Scientist: How can an antibody grip a helix that mixes acidic and greasy side chains, along with the backbone of an adjoining loop? That is the problem posed by this endonuclease VII domain-containing protein from Pseudonocardiaceae.

Target: MSRERYHRTLADQRDRRYRSRYGISSEQVDLLRYEQGYCCAICGRAESDLTQGLVVDHCHITDTVRALLCTTCNAGIGQFQDSPDLLRAAVAYLARADELIATYESERDYE

Starting antibody Fv: VH: EVQLQQSGPELVKPGASVKISCKASGYLDPYSQINWVKQSHGKNLEWIGLINLDNGNTRYNQKFKGKATLTVDKSSRTAYMELLSLTSEDSAVYYCARFGSLSTDGHVWGAGTTVTVSS VL: DIQMTQTTSSLSASLGDRVTISCRASQDIGNIVHWYQQKPDGTVNLLIFYKDKLQSGVPSRFSGSGSGTDYSLTISNLEQEDIATYFCQQFSDGSWTFGGGTKLEIK

Folding the sequences together gives this model.
Amino acid sequence: MSRERYHRTLADQRDRRYRSRYGISSEQVDLLRYEQGYCCAICGRAESDLTQGLVVDHCHITDTVRALLCTTCNAGIGQFQDSPDLLRAAVAYLARADELIATYESERDYE
Amino acid sequence: EVQLQQSGPELVKPGASVKISCKASGYLDPYSQINWVKQSHGKNLEWIGLINLDNGNTRYNQKFKGKATLTVDKSSRTAYMELLSLTSEDSAVYYCARFGSLSTDGHVWGAGTTVTVSS
Amino acid sequence: DIQMTQTTSSLSASLGDRVTISCRASQDIGNIVHWYQQKPDGTVNLLIFYKDKLQSGVPSRFSGSGSGTDYSLTISNLEQEDIATYFCQQFSDGSWTFGGGTKLEIK
Repeated sequence: MSRERYHRTLADQRDRRYRSRYGISSEQVDLLRYEQGYCCAICGRAESDLTQGLVVDHCHITDTVRALLCTTCNAGIGQFQDSPDLLRAAVAYLARADELIATYESERDYE
Repeated sequence: EVQLQQSGPELVKPGASVKISCKASGYLDPYSQINWVKQSHGKNLEWIGLINLDNGNTRYNQKFKGKATLTVDKSSRTAYMELLSLTSEDSAVYYCARFGSLSTDGHVWGAGTTVTVSS
Repeated sequence: DIQMTQTTSSLSASLGDRVTISCRASQDIGNIVHWYQQKPDGTVNLLIFYKDKLQSGVPSRFSGSGSGTDYSLTISNLEQEDIATYFCQQFSDGSWTFGGGTKLEIK
């Protein structure tokens, strides 16, 4: 098998996997990378800082690709069931937790 | 459609600092980023760094660490670049830009901000 | 750090000519090459993205090609409005890099 034929076969397999799993071509994935400045769409970490690079974020309900994410952000939104409402609740929780800690420290100073 | 409005020209003295702005108008996807580019002598383009307008995350060209600081005001969707300890080598036109060019907004460059360091 | 080299800094050609501007990367950049036109008034326009995709509104006389480390912008049937400086751009290792530019003059 020639080196040129071998490399063409690998590129074809990558493209087929993206089309099969997500309904988009490898070229479309590369263009998303460009559009996102080669960073995770949520946290902004550069793909060059990620050991696994960027992964495709796929909405299981609409069966569509949303963007490219780092594995941590992709897993994180999945843990919140891809739900904006749950994510907003988590943001509110963290804000209240920080506020309660500040209140406790202030009251402790007066004791 | 997205537009990037840059602050006006700056004439500054050596040793001072300057802060220039880039305000985004129109919709910018949350994963979109504002890039800063220096153009010296009307030719050489150098990427300075980028900032995400929604979360403030930055990346810098190593050459510009310590020279440039990128910040954002999230409520006004305005990116800022501060240049420190100015010398004549910092005299340039500074652009802000979005480099994404796919389907929705395309590529967008601001008109540039001229910084002149008088020696 | 990846370098982008445009060995031709200035190019002179006649109206109607076909011109090719070259850009060489210091290593394989996987077709992630963009081409910009900067007019004499400083206005920057994207012409070509991702090696060979023509930006909307750009005349079809502009085309891009290449692979690996070697990339080109071709302008067929040169017109007066094509007087500009042309830059290649790539992304790698968390940063964007521009070529040194090729100034195109007509005459």

Colleague: All structures and outcomes here are computed, so real binding may differ. Numbering is sequential along each chain. Antibody residues are marked heavy or light; the rest are the target's.

Scientist: What does heavy G100Y/S101F/L102M do?

Colleague: The glycine and serine graze Tyr34, and the leucine rests against Leu31 and Glu35. The mutant is predicted to be damaging. No reliable pose emerges, so crowding by the new rings is only a guess.

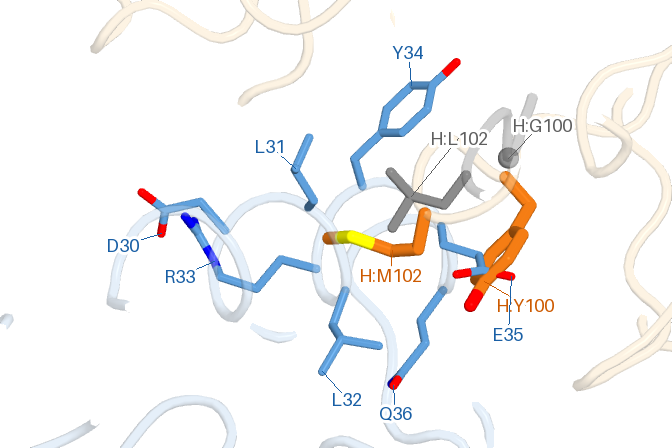
Heavy L102M and G100Y overlaid on the earlier pose near Leu31, Tyr34 and Glu35, with old side chains gray, new ones orange and target residues blue. In every panel, a dashed line is a polar contact in that particular model; the text follows the consensus of the predictions, so the two can differ.

Scientist: And heavy Y31A/G100N?

Colleague: The tyrosine contacts Glu35, Gln36 and Ala41; the glycine skims the helix. The pair is predicted to be tolerated, without gain, so the start remains the running best. Alanine keeps Ala41, and the pose shifts, with new contacts apparently offsetting lost ones.

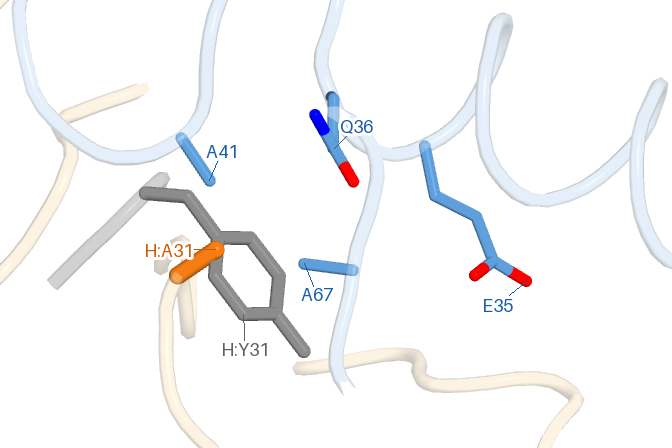
Heavy Y31A beside Glu35, Gln36 and Ala41.

Scientist: Heavy G100K with light F49W/F91K?

Colleague: The glycine lies near Glu35, while the phenylalanines cover Leu31 and Tyr38 respectively. This is predicted to be severely damaging. There is no dependable pose, but burying a lysine could be costly.

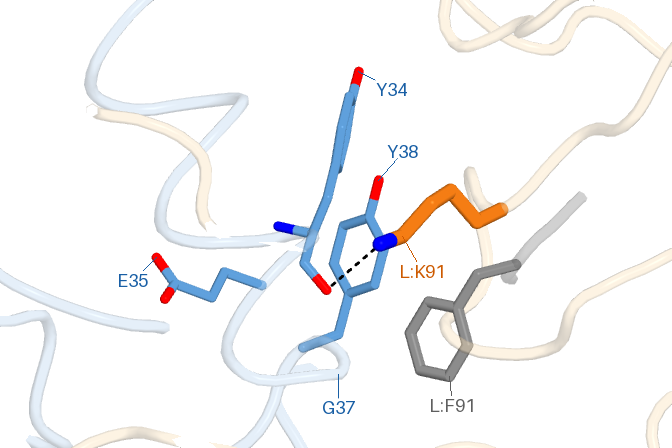
Light F91K near Tyr34 and Tyr38.

Scientist: What about heavy Q33N/N57R/S101V?

Colleague: The glutamine brushes Gln36, the asparagine hydrogen-bonds to Cys43's backbone, and the serine grazes Tyr34. Predicted to be strongly advantageous, this becomes the running best. In a shifted pose, heavy Asn33 bonds to Gln36's backbone, heavy Arg57 keeps the Cys43 bond and packs against Gly44, and heavy Val101 covers Leu31 and Tyr34. Hydrophobic cover and backbone bonding plausibly both help, though no substitution is isolated.

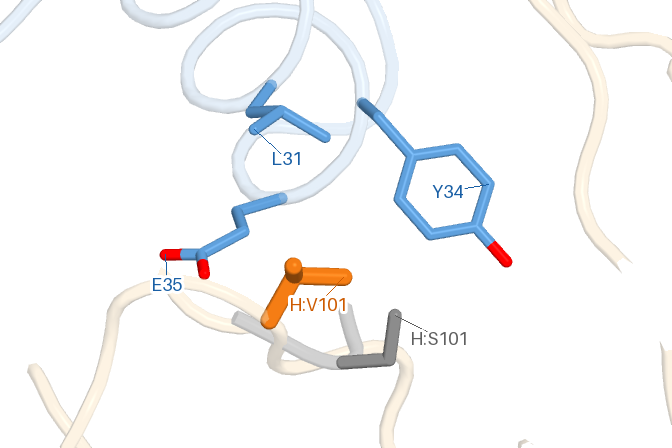
Heavy S101V with Leu31, Tyr34 and Glu35.

Scientist: Heavy L102E with light W96R?

Colleague: The leucine meets Leu31 and Leu32; the tryptophan meets Tyr34, Gly37 and Tyr38. The mutant is predicted to be severely damaging and cannot be placed reliably. One or both charges may suit these uncharged contacts poorly.

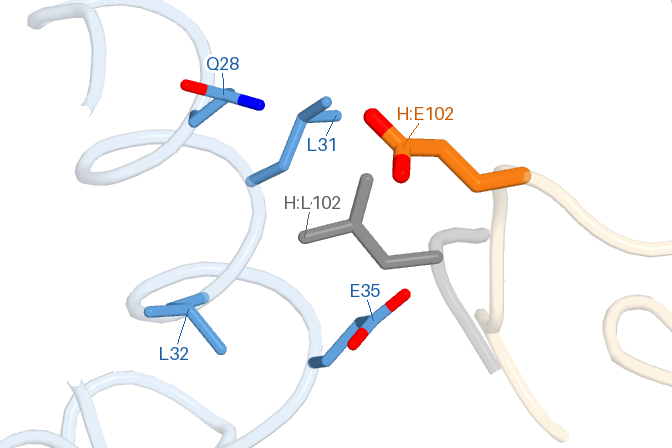
Heavy L102E near Leu31, Leu32 and Glu35.

Scientist: How does light I32K/W96F fare?

Colleague: The isoleucine scarcely reaches Asp30, and the tryptophan sits as just described. This is predicted to be advantageous, and both substitutions carry forward. Lysine packs against Asp30, phenylalanine retains the tryptophan's partners, and heavy His107 gains a hydrogen bond to Tyr34. Perhaps the smaller ring lets the interface settle, or lysine suits its acidic neighbor.

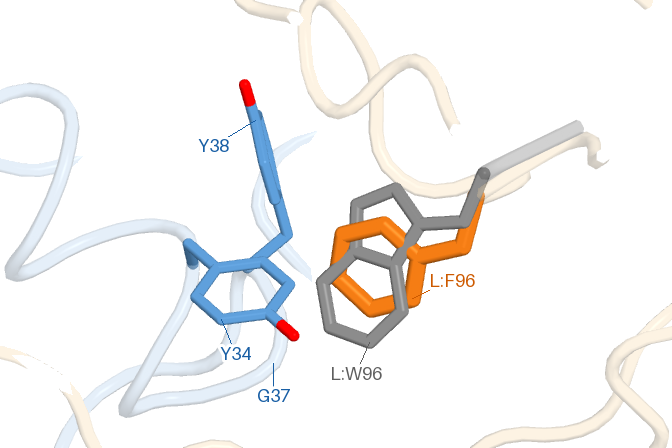
Light W96F against Tyr34, Gly37 and Tyr38.

Scientist: And heavy Y31S/N55V?

Colleague: The tyrosine now lies against Ala41 and Ala67; the asparagine bonds to Ile42's backbone. The pair, predicted to be advantageous, becomes the running best. Serine hydrogen-bonds to Ala41's backbone, possibly outweighing the bond lost with valine, which only skims the loop.

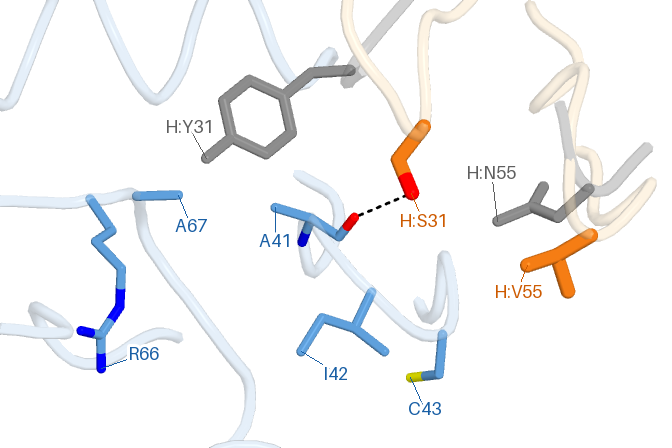
Heavy Y31S/N55V around Ala41, Ile42 and Cys43.

Scientist: Heavy N52F/F99W with light S95T?

Colleague: Of these, only heavy Phe99 has a steady partner, Tyr34. The mutant is predicted to be tolerated but is not kept. Tryptophan retains Tyr34, the new phenylalanine reaches Cys39 and Gly44, and threonine finds no lasting partner. The contacts don't explain why added packing brings nothing.

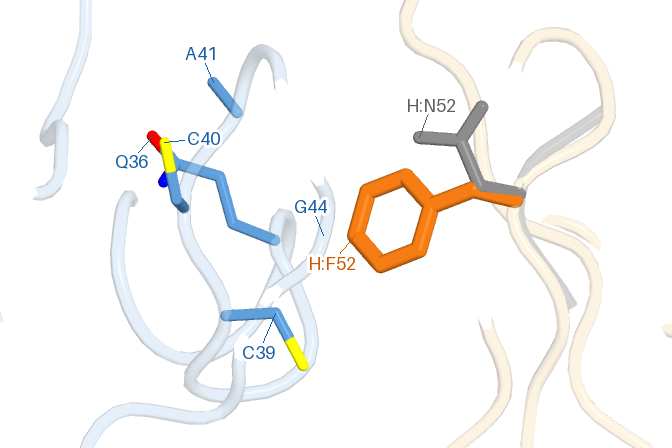
Heavy N52F near Cys39 and Gly44.

Scientist: What happens with heavy N33L/R59F?

Colleague: The asparagine and arginine bond to the backbones of Gln36 and Gly37 respectively. Replacing them is predicted to be damaging. Leucine touches Gln36 and phenylalanine Ala46, but both bonds vanish, as does heavy Ser31's. Packing probably cannot replace these polar anchors.

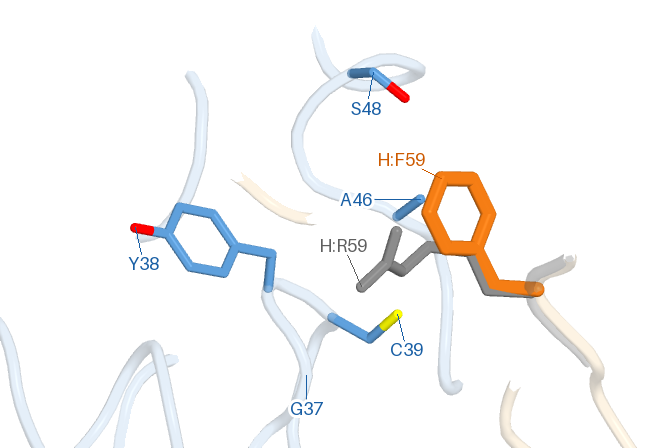
Heavy R59F beside Gly37, Cys39 and Ala46.

Scientist: Heavy L102M with light D93E?

Colleague: The leucine contacts Gln28, Leu31 and Leu32, its backbone bonding to Glu35; the aspartate brushes Tyr38. These substitutions are predicted to be tolerated, leaving the running best unchanged. Those contacts all persist, presumably because the chemistry changes little.

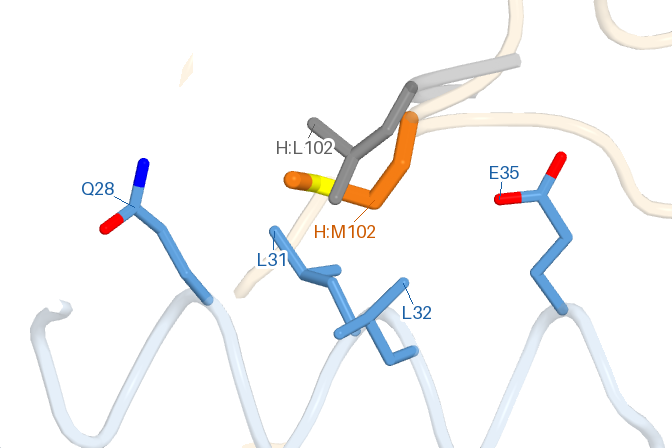
Heavy L102M among Gln28, Leu31, Leu32 and Glu35.

Scientist: Heavy L102A with light S92D?

Colleague: That replaces the same leucine and a serine whose backbone bonds to Tyr38. It too is predicted to be tolerated and is set aside. Aspartate keeps the backbone bond. Alanine loses most packing, but a salt bridge from heavy Arg98 to Glu35 may compensate.

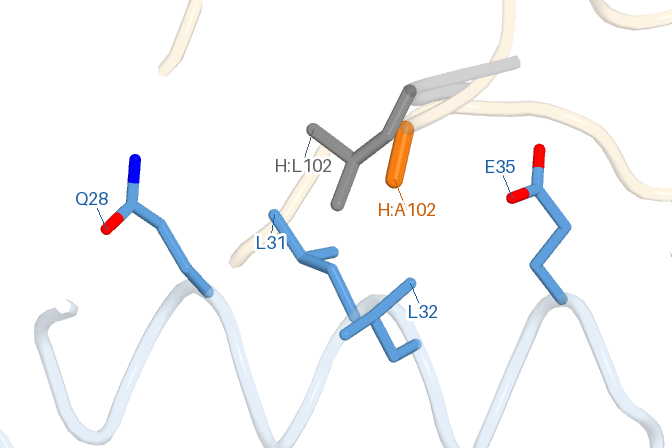
Heavy L102A near Leu31, Leu32 and Glu35.

Scientist: And heavy R59I with light F49V/Y50L?

Colleague: The arginine bonds to Gly37, both rings cover Leu31, and the tyrosine also hydrogen-bonds to Asp30. This is predicted to be damaging. The replacements still pack, but both hydrogen bonds disappear, which likely contributes.

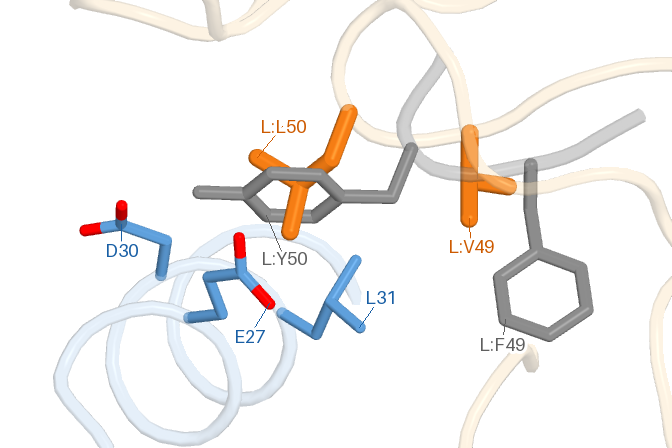
Light F49V/Y50L with Glu27, Asp30 and Leu31.

Scientist: Heavy S31R with light H34R?

Colleague: The serine bonds to Ala41, and the histidine leans on Tyr34. Predicted to be severely damaging, the mutant has no trustworthy pose. Long, charged side chains may not fit at one or both sites.

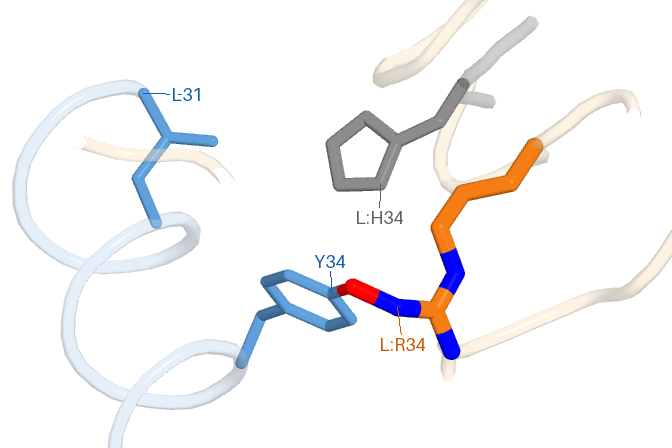
Light H34R near target Leu31 and Tyr34.

Scientist: What about heavy L102E with light G94E?

Colleague: The leucine lies along the helix, and the glycine grazes Tyr38. This is predicted to be tolerated, without displacing the running best. Heavy Glu102 makes little contact, while light Glu94 packs against Tyr38 and bonds to Ser48. That points to light W96R as the earlier problem, although the background differs and compensation is possible.

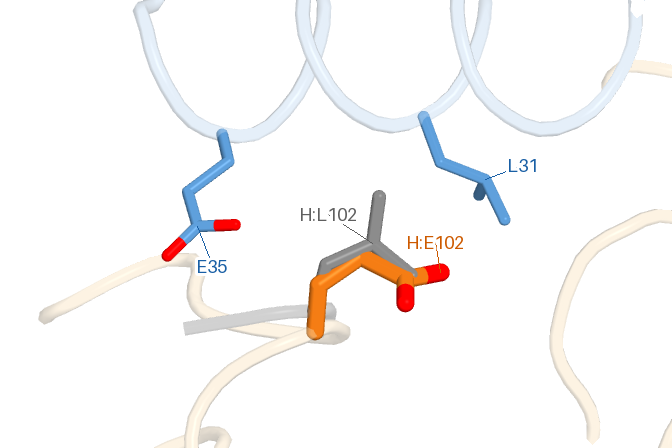
Heavy L102E near Leu31 and Glu35, with the old binder overlaid on the new pose.

Scientist: Heavy H107L with light D93S?

Colleague: The histidine bonds to Tyr34; the aspartate brushes Tyr38. The pair is predicted to be tolerated and is not adopted. Serine still brushes Tyr38 and leucine has no stable contact, but light Gln89 now bonds to Tyr34, perhaps standing in.

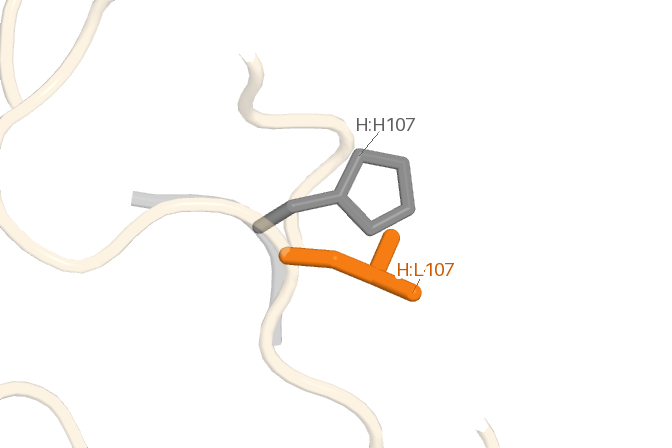
Heavy H107L, with the old binder overlaid on the new pose and no target residue close enough to draw.

Scientist: Which design is best overall?

Colleague: The one carrying heavy Y31S/Q33N/N55V/N57R/S101V and light I32K/W96F. Together these are predicted to be strongly advantageous over the start, with a confidently modelled interface.

Its sequence: VH: EVQLQQSGPELVKPGASVKISCKASGYLDPSSNINWVKQSHGKNLEWIGLINLDVGRTRYNQKFKGKATLTVDKSSRTAYMELLSLTSEDSAVYYCARFGVLSTDGHVWGAGTTVTVSS VL: DIQMTQTTSSLSASLGDRVTISCRASQDIGNKVHWYQQKPDGTVNLLIFYKDKLQSGVPSRFSGSGSGTDYSLTISNLEQEDIATYFCQQFSDGSFTFGGGTKLEIK

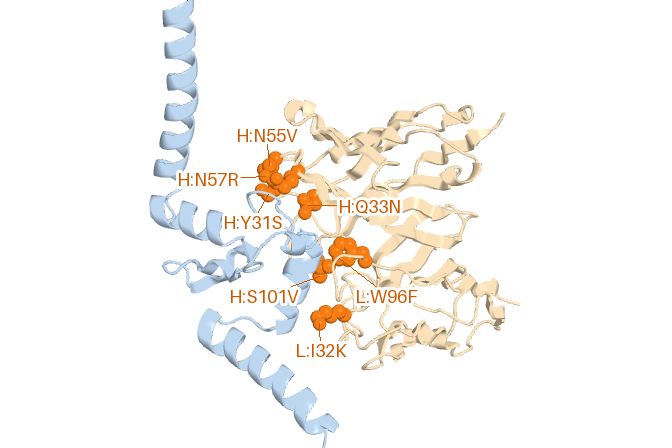
The whole final complex, target pale blue and binder pale orange, with side chains changed from the start as orange spheres.

Scientist: So what does this target want?

Colleague: The predictions favor hydrophobic cover over Leu31 and Tyr34, from heavy Phe99 and Val101 and light Phe49, Phe91 and Phe96. They favor hydrogen-bonding side chains along the backbone from Gln36 to Cys43: short at heavy Ser31 and Asn33, long at heavy Arg57 and Arg59. Among the helix's acids, Glu27 pairs with light Lys53, Asp30 with light Tyr50, and Glu35 with the backbone of heavy residues 101 to 103.

Heavy position 102 accepts varied side chains. Judging from combined substitutions, avoid trading the hydrogen bonds of heavy Asn33, heavy Arg59 and light Tyr50 for packing alone, putting large residues at heavy position 100, or introducing positive charges around Tyr34 and Tyr38.